The target is a DUF6932 family protein from Pseudonocardia, possibly a single domain of it.

Target sequence: MLPELVVSEDDEQQFVLPWSEEPWPATWQEVERTFGTTDHRRSLLSLASSRLFELQAAGIPIYAAWINGSFVTAREHPNDIDVVVLIDGDRSAASREATGLSPAAWLDATHVLRNARYERGGTAADHRSDFRFVTFYAEEARWTATAQDELDHWFTVWSRLEVGPRDRSGRGKMVEDAKGFVEVRW

Starting minibinder: SIDEEFKIIKDYFKKLAYKLIEKYDSIEEAINTLISEAEKKYPKQAGTPAFKLLVPIFSALISILMNQ

A model of the two together, with the target as the first chain:
């Protein structure tokens, strides 16, 4: 169960998930109940859930999804929903073997959806969700180390909170280890 | 090889999907046309698991591109 949003210790105008050593586990229903509070927020959720559903229908074994951004705060009108999709490389083997494809060919097919935003010629402003893919293989030490580096990167970036007025470059101050984010498993 | 044949079919699906999103206003019609044209083009492969993997992937692509 997701914790209550709290007033940030770093910015009293922001209500955020409290910082945690691990992303906060939730079901998709809990995310909908907690963050799907307006028509705008429900449209962002619908977009994200549609993409996640289509990935699963394609036989892509999603281990988890990490959800962040202003969407997982009390902000009334978040611009988008940021998702990192964690694909279980070991569980992909059964699905891949049924197709007869090599791991590279199978993975290349799944990356079609990653690039949709740029292949249509859209900008980040034209897409209301930003999907990133992290793939890990528990049995391959090289790939496992690479996947852990990716997870550590996203965990670090998504634990930061932007506070204060933005400077001329459009950036506020980033406070480390200032908030949490959500992990959804199926 | 299976990989080489799959790449050819995947490239066909991709080209067809981008053509259909320009032609249709309905996501459902674009997806149904994608499936029927791909099965017509590759009738021997249409029942294979590899071909069946491509259908939901490119249905999702059409849905994403036509919504955004």
């Amino acid at each position: 169960m997701l914790p209550e949003l709290v007033v940030s210790e770093d910015d009293e105008q922001q209500f955020v998930l409290p910082w945690s050593e691990e992303p906060w586990p939730a079901t998709w229903q809990e995310v909908e109940r907690t963050f799907g509070t307006t028509d705008h927020r429900r449209s962002l959720l619908s977009l994200a859930s549609s993409r996640l559903f289509e990935l699963q229908a394609a036989g892509i074994p999603i281990y988890a999804a990490w959800i962040n951004g202003s969407f997982v705060t009390a902000r009334e009108h978040p611009n988008d929903i940021d998702v990192v999709v964690l694909i279980d490389g070991d569980r992909s083997a059964a699905s891949r073997e049924a197709t007869g494809l090599s791991p590279a060919a199978w993975l290349d097919a799944t990356h079609v959806l990653r690039n949709a935003r740029y292949e249509r010629g859209g900008t980040a402003a034209d897409h209301r969700s930003d999907f990133r893919f992290v793939t890990f293989y528990a049995e391959e030490a090289r790939w496992t180390a690479t996947a852990q580096d990716e997870l550590d990167h996203w965990f670090t970036v998504w634990s930061r909170l932007e506070v204060g007025p933005r400077d001329r470059s459009g950036r506020g101050k980033m406070v480390e280890d200032a908030k949490g984010f959500v992990e959804v498993r199926w | 090889s299976i990989d080489e044949e799959f790449k050819i079919i995947k490239d066909y699906f991709k080209k067809l999907a981008y053509k259909l999103i320009e032609k249709y206003d309905s996501i459902e019609e674009a997806i149904n046309t994608l499936i029927s044209e791909a099965e017509k083009k590759y009738p021997k492969q249409a029942g294979t698991p590899a071909f069946k993997l491509l259908v939901p992937i490119f249905s999702a692509l059409i849905s994403i591109l036509m919504n955004q």

The structures and binding effects described here may be plausible, but all are computed and none is measured.

## Trial 1: P56R

With P56R applied to the binder, predicted binding goes up. The proline, in helix 3, rests against target A57 and A58. Arginine keeps the A58 contact and adds a hydrogen bond to its backbone, which proline cannot donate, so a long polar side chain may suit this spot. Elsewhere, binder Y18 settles against target E119 and R120, binder I57 reaches target T110, and binder L53 leaves A58. P56R is carried forward.

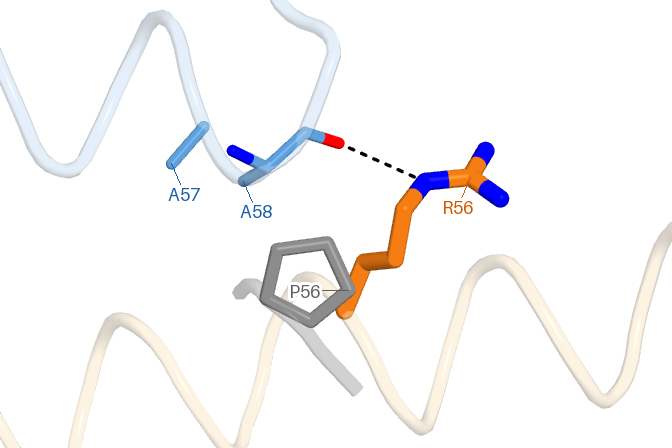
P56R beside target A57 and A58, with the old side chain in gray, the new one in orange and target residues in blue. Only one of the repeated predictions is pictured each time, with dashes for its possible hydrogen bonds; the description keeps to bonds found in a majority of the models.

## Trial 2: S63H

If S63H goes ahead, the variant is expected to match the best design so far. Serine and histidine at this helix 3 position both lie against target E54, and the ring finds no new partner. Binder Y18 loses its packing with target E119 and R120, at no evident net cost. S63 stays.

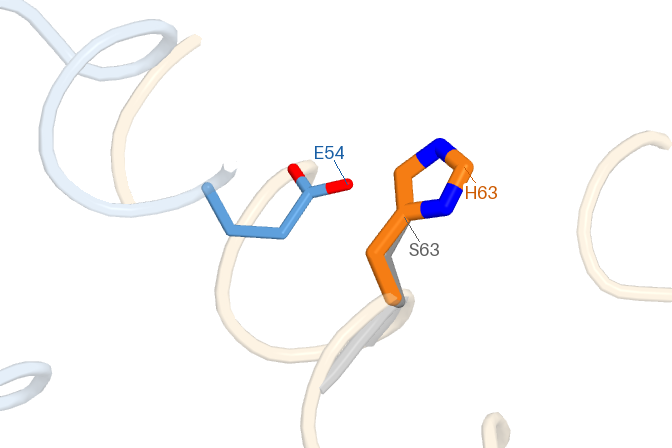
S63H next to target E54.

## Trial 3: R56M

Predicted binding for the R56M variant is weaker than for the best design so far. Methionine touches target A57 and A58, much as proline did, but cannot hydrogen bond to the A58 backbone. Binder P49 gains a contact with target A98. The result suggests that length alone does not substitute for arginine's polar tip, and R56 stays.

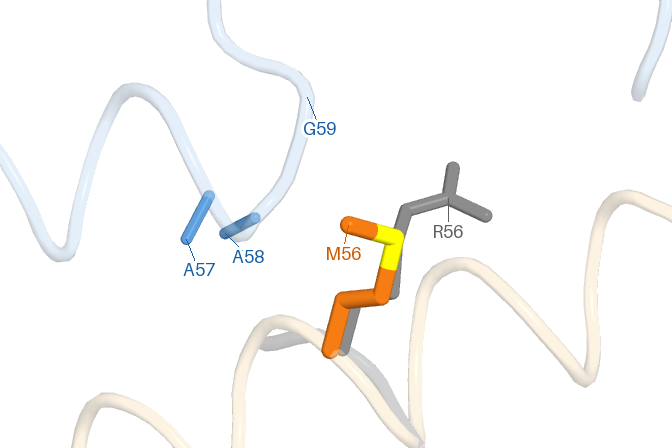
R56M with target A57, A58 and G59.

## Trial 4: D3S

After D3S, modelled binding is weaker. The aspartate, near the start of helix 1, hydrogen bonds to both the side chain and the backbone of S102 in a target loop. The shorter, uncharged serine only grazes S102. Losing this polar anchor probably outweighs a new contact between binder F6 and target A105. D3 is retained.

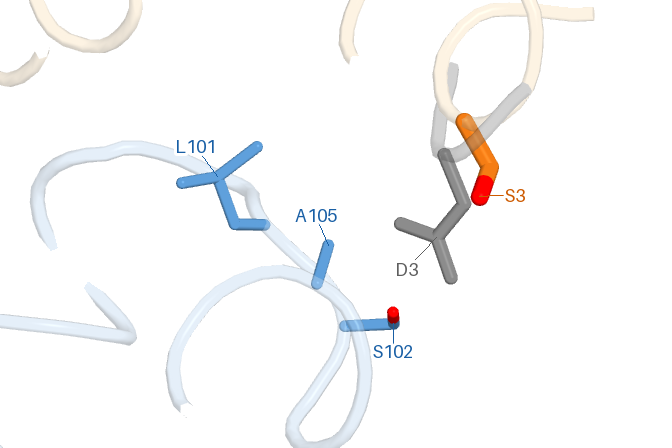
D3S with target L101, S102 and A105.

## Trial 5: I2L

As for I2L, predicted binding is unaffected. Isoleucine at the tip of helix 1 hardly reaches target G100 and L101, while leucine sits against both. This closer fit may be too peripheral to matter, and the replacement is not kept.

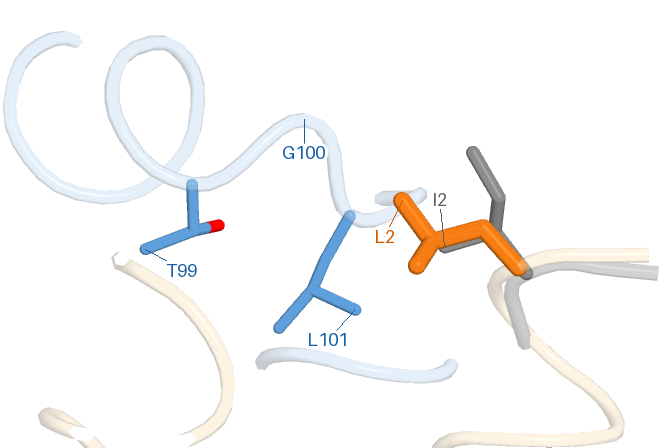
I2L near target T99, G100 and L101.

## Trial 6: A50Y

With A50Y applied, computed binding stays about flat. Alanine in helix 3 already touches target L101, and the much larger tyrosine has only that same partner. Binder F6 gains target A105, while binder Y18 and I57 lose target E119 and T110, respectively. The ring seems tolerated but unhelpful, so A50 remains.

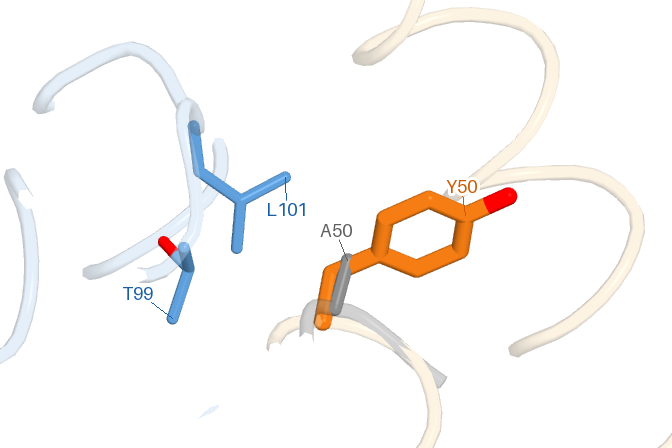
A50Y beside target T99 and L101.

## Trial 7: L65Y

If L65Y goes ahead, the variant is predicted to bind about as well as the best design so far. Leucine, near the end of helix 3, lies against target A116 and R120, with a backbone hydrogen bond to R120. Tyrosine keeps both neighbours and hydrogen bonds to the backbone of each, while binder Y18 loses its packing with target E119. The added bond may be worth little where water can compete for it. L65 stays.

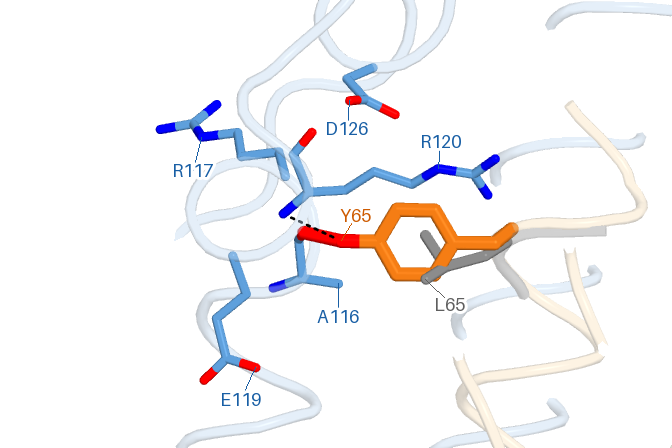
L65Y among target A116, R117, E119, R120 and D126.

## Trial 8: K10R

Binding of the K10R variant is modelled as weaker than that of the best design so far. The lysine in helix 1 forms a salt bridge with target D108 and leans on A109. Arginine preserves the salt bridge but loses A109, and binder I57 loses target V112. Nonpolar packing may therefore matter more here than the charge pair. The replacement is dropped.

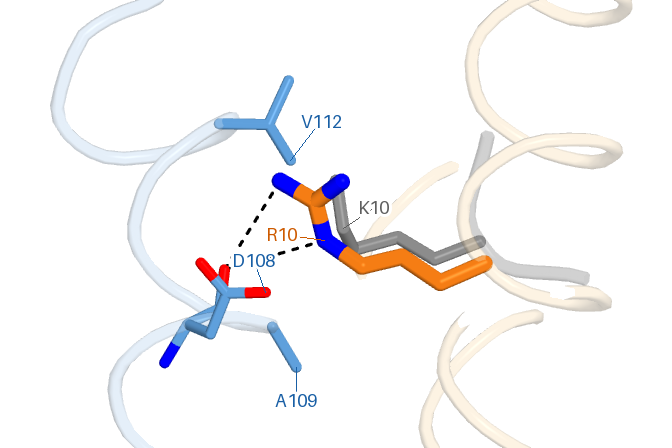
K10R with target D108, A109 and V112.

## Trial 9: L53F

After L53F, predicted binding is stronger. Leucine in helix 3 touches only target W106, whereas phenylalanine reaches T99, L101, W106 and A109. Its broad ring probably fills this largely hydrophobic pocket more completely. Binder F6 also gains target A105. The improvement comes even though binder D3 and R56 lose their hydrogen bonds to the target backbone and binder Y18 leaves target R120. L53F joins P56R in the best design so far.

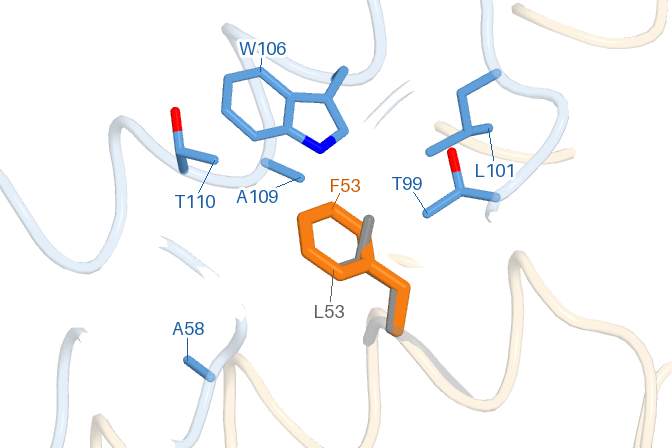
L53F among target A58, T99, L101, W106, A109 and T110.

## Trial 10: A60R

With A60R, predicted binding suffers. The alanine in helix 3 sits against target E54 and L113. Arginine keeps L113, forms a salt bridge with E54 and reaches target A57 and A58. Binder S63 trades its packing with E54 for a hydrogen bond, and the bonds from binder D3 and R56 to the target backbone return. These gains do not explain the decline; the site may simply be too tight for a large side chain. A60 stays.

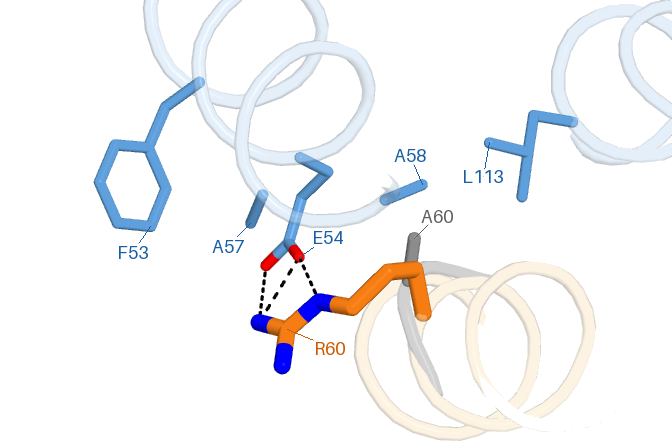
A60R with target F53, E54, A57, A58 and L113.

## Trial 11: Y18Q

If Y18Q is applied, binding is expected to stay flat. In the best design so far, this helix 1 tyrosine has no stable contact with the target, and glutamine only brushes target E119, so the position probably contributes little. Binder R56 regains its hydrogen bond to the target A58 backbone without a clear benefit. Y18 remains.

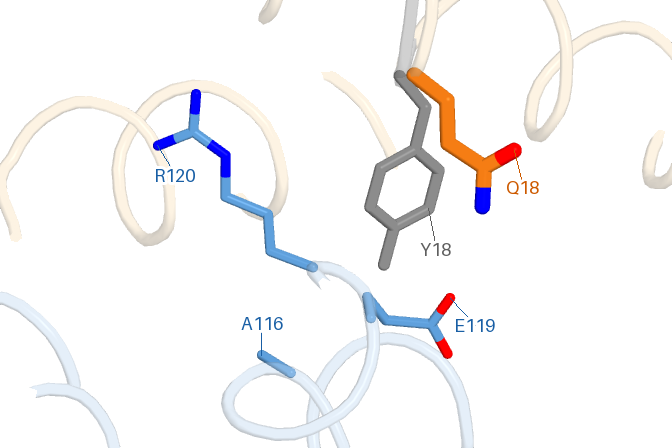
Y18Q near target A116, E119 and R120.

## Trial 12: R56L

If R56L goes ahead, the best design so far is predicted to remain the better binder. Arginine and leucine both rest against target A58, and binder K14 gains packing with target E119. Arginine is not making its backbone hydrogen bond at this stage, so the contacts leave the loss unexplained. Together with proline and methionine, leucine points to a preference for arginine over nonpolar side chains here. R56 is kept.

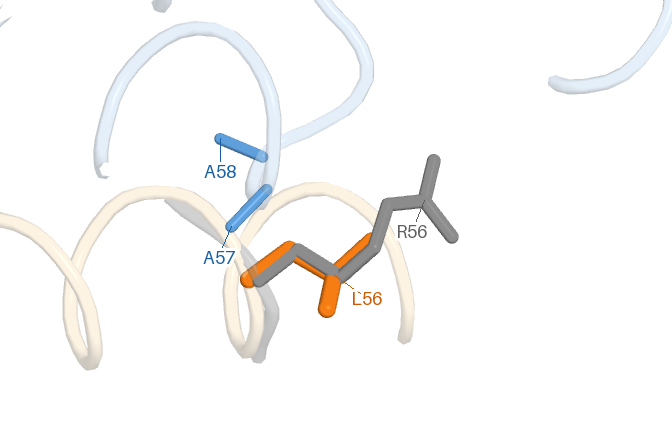
R56L beside target A57 and A58.

## Trial 13: K10L

Computed binding for the K10L variant is stronger than for the best design so far. Leucine gives up the salt bridge with target D108 but still lies against D108 and A109, and binder K14 gains a contact with target V112. An exposed salt bridge often yields little, and leucine may cover this patch better than lysine or arginine. K10L is carried forward with P56R and L53F.

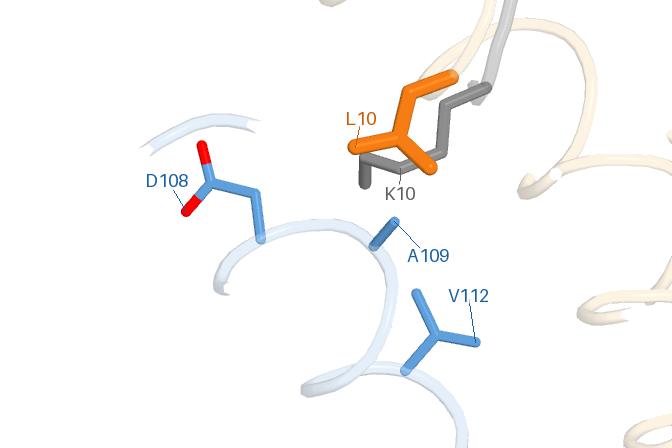
K10L with target D108, A109 and V112.

## Trial 14: S63H

After S63H, now with L53F and K10L in place, predicted binding is again about the same. Histidine touches target E54 just as serine does, and nothing else shifts. The extra bulk appears to add nothing, so S63 stays.

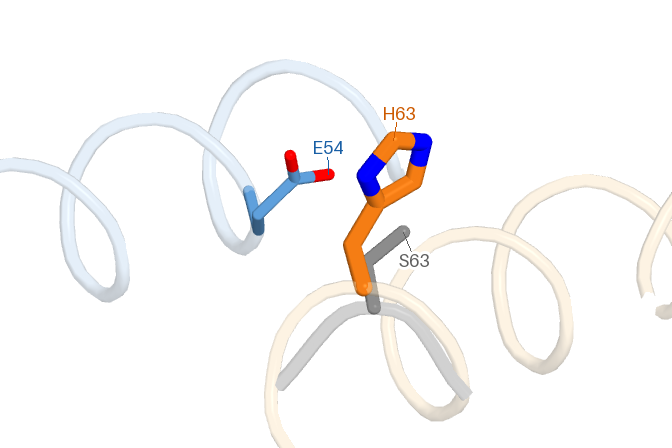
S63H against target E54.

## Trial 15: F53D

With F53D, predicted binding suffers badly. Phenylalanine now contacts target T99, L101, W106, A109 and T110. With aspartate, the binder cannot be placed reliably on the target, so its contacts are unknown. A short, charged side chain would probably leave the pocket unfilled and be costly to bury. F53 is retained.

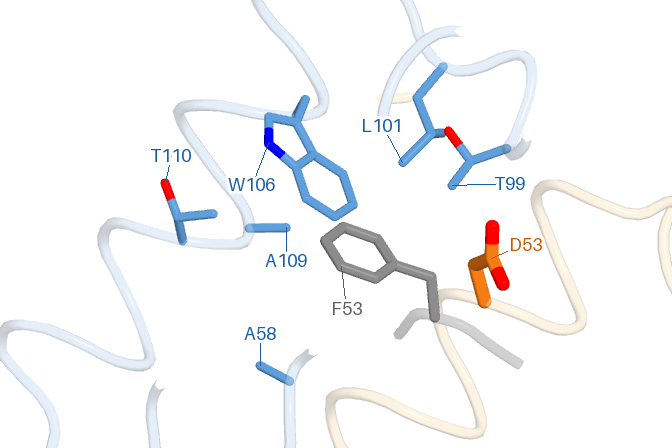
F53D with target A58, T99, L101, W106, A109 and T110.

## Trial 16: A60I

With A60I applied, modelled binding drops sharply. Isoleucine keeps alanine's contacts with target E54 and L113 and adds target A57 and A58. However, binder K14, L61 and S63 lose their packing with target V112, L113 and E54, respectively. A bulky, branched side chain may prop the helix away from the target. Since arginine also fares worse, size seems the likely problem, and A60 stays.

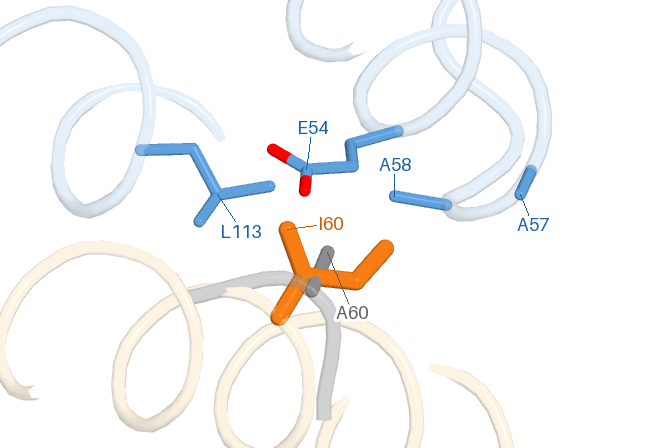
A60I among target E54, A57, A58 and L113.

## Trial 17: Q68R

If Q68R goes ahead, the variant is expected to be level with the best design so far. The binder's terminal glutamine only skims target L47, A125 and D126. Arginine brings a positive charge close to target R120, but a flexible chain end may soften any repulsion. Q68 remains.

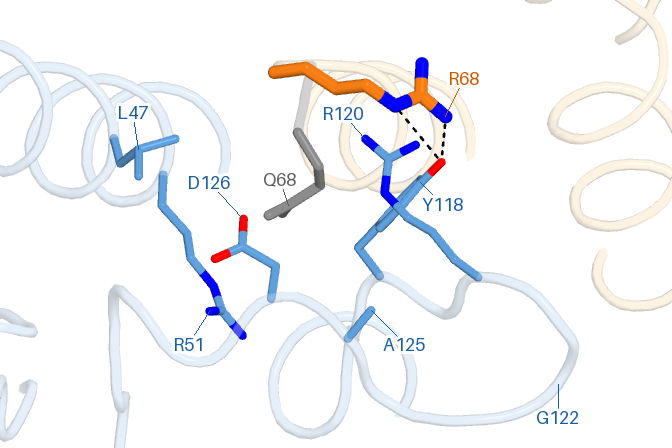
Q68R near target L47, R51, Y118, R120, A125 and D126.

## What the predictions favor

The best design overall combines K10L, L53F and P56R. It has a confidently modelled interface and is predicted to bind far better than the starting design.

Final sequence: SIDEEFKIILDYFKKLAYKLIEKYDSIEEAINTLISEAEKKYPKQAGTPAFKFLVRIFSALISILMNQ

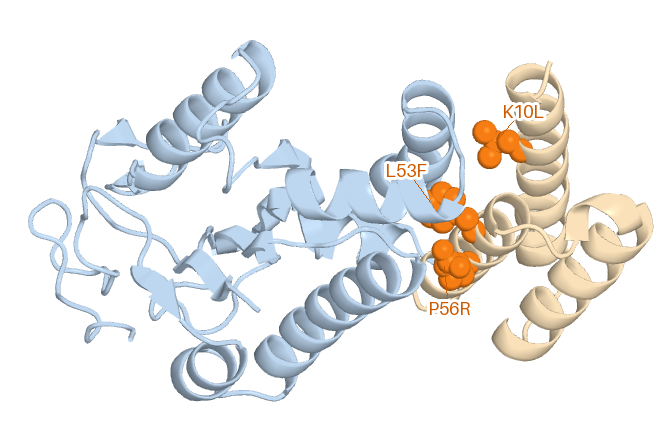
The final complex, with the target in pale blue, the binder in pale orange and the side chains that differ from the start as orange spheres.

The predictions favor a mostly hydrophobic interface built on binder helix 3, with support from helix 1. Position 53 prefers a large aromatic side chain, phenylalanine, in the pocket formed by target T99, L101, W106, A109 and T110. Position 10 does best with leucine against target D108 and A109. Binder F6, I57, F58, L61, I64 and L65 extend the packing over target residues including L101, V112, L113, R51 and A116, though only L65 among them is tested by replacement.

Polar side chains are favored at position 3, where aspartate hydrogen bonds to target S102, and at position 56, where arginine lies against target A58. Position 60 is best kept small, as alanine against target E54 and L113. The replacements tried at binder positions 2, 18, 50, 63, 65 and 68 make little predicted difference.

The predictions argue most strongly against aspartate at 53 and isoleucine at 60. They also disfavor arginine at 10 or 60, serine at 3 and nonpolar side chains at 56. An added contact or salt bridge does not by itself mean better predicted binding to this target.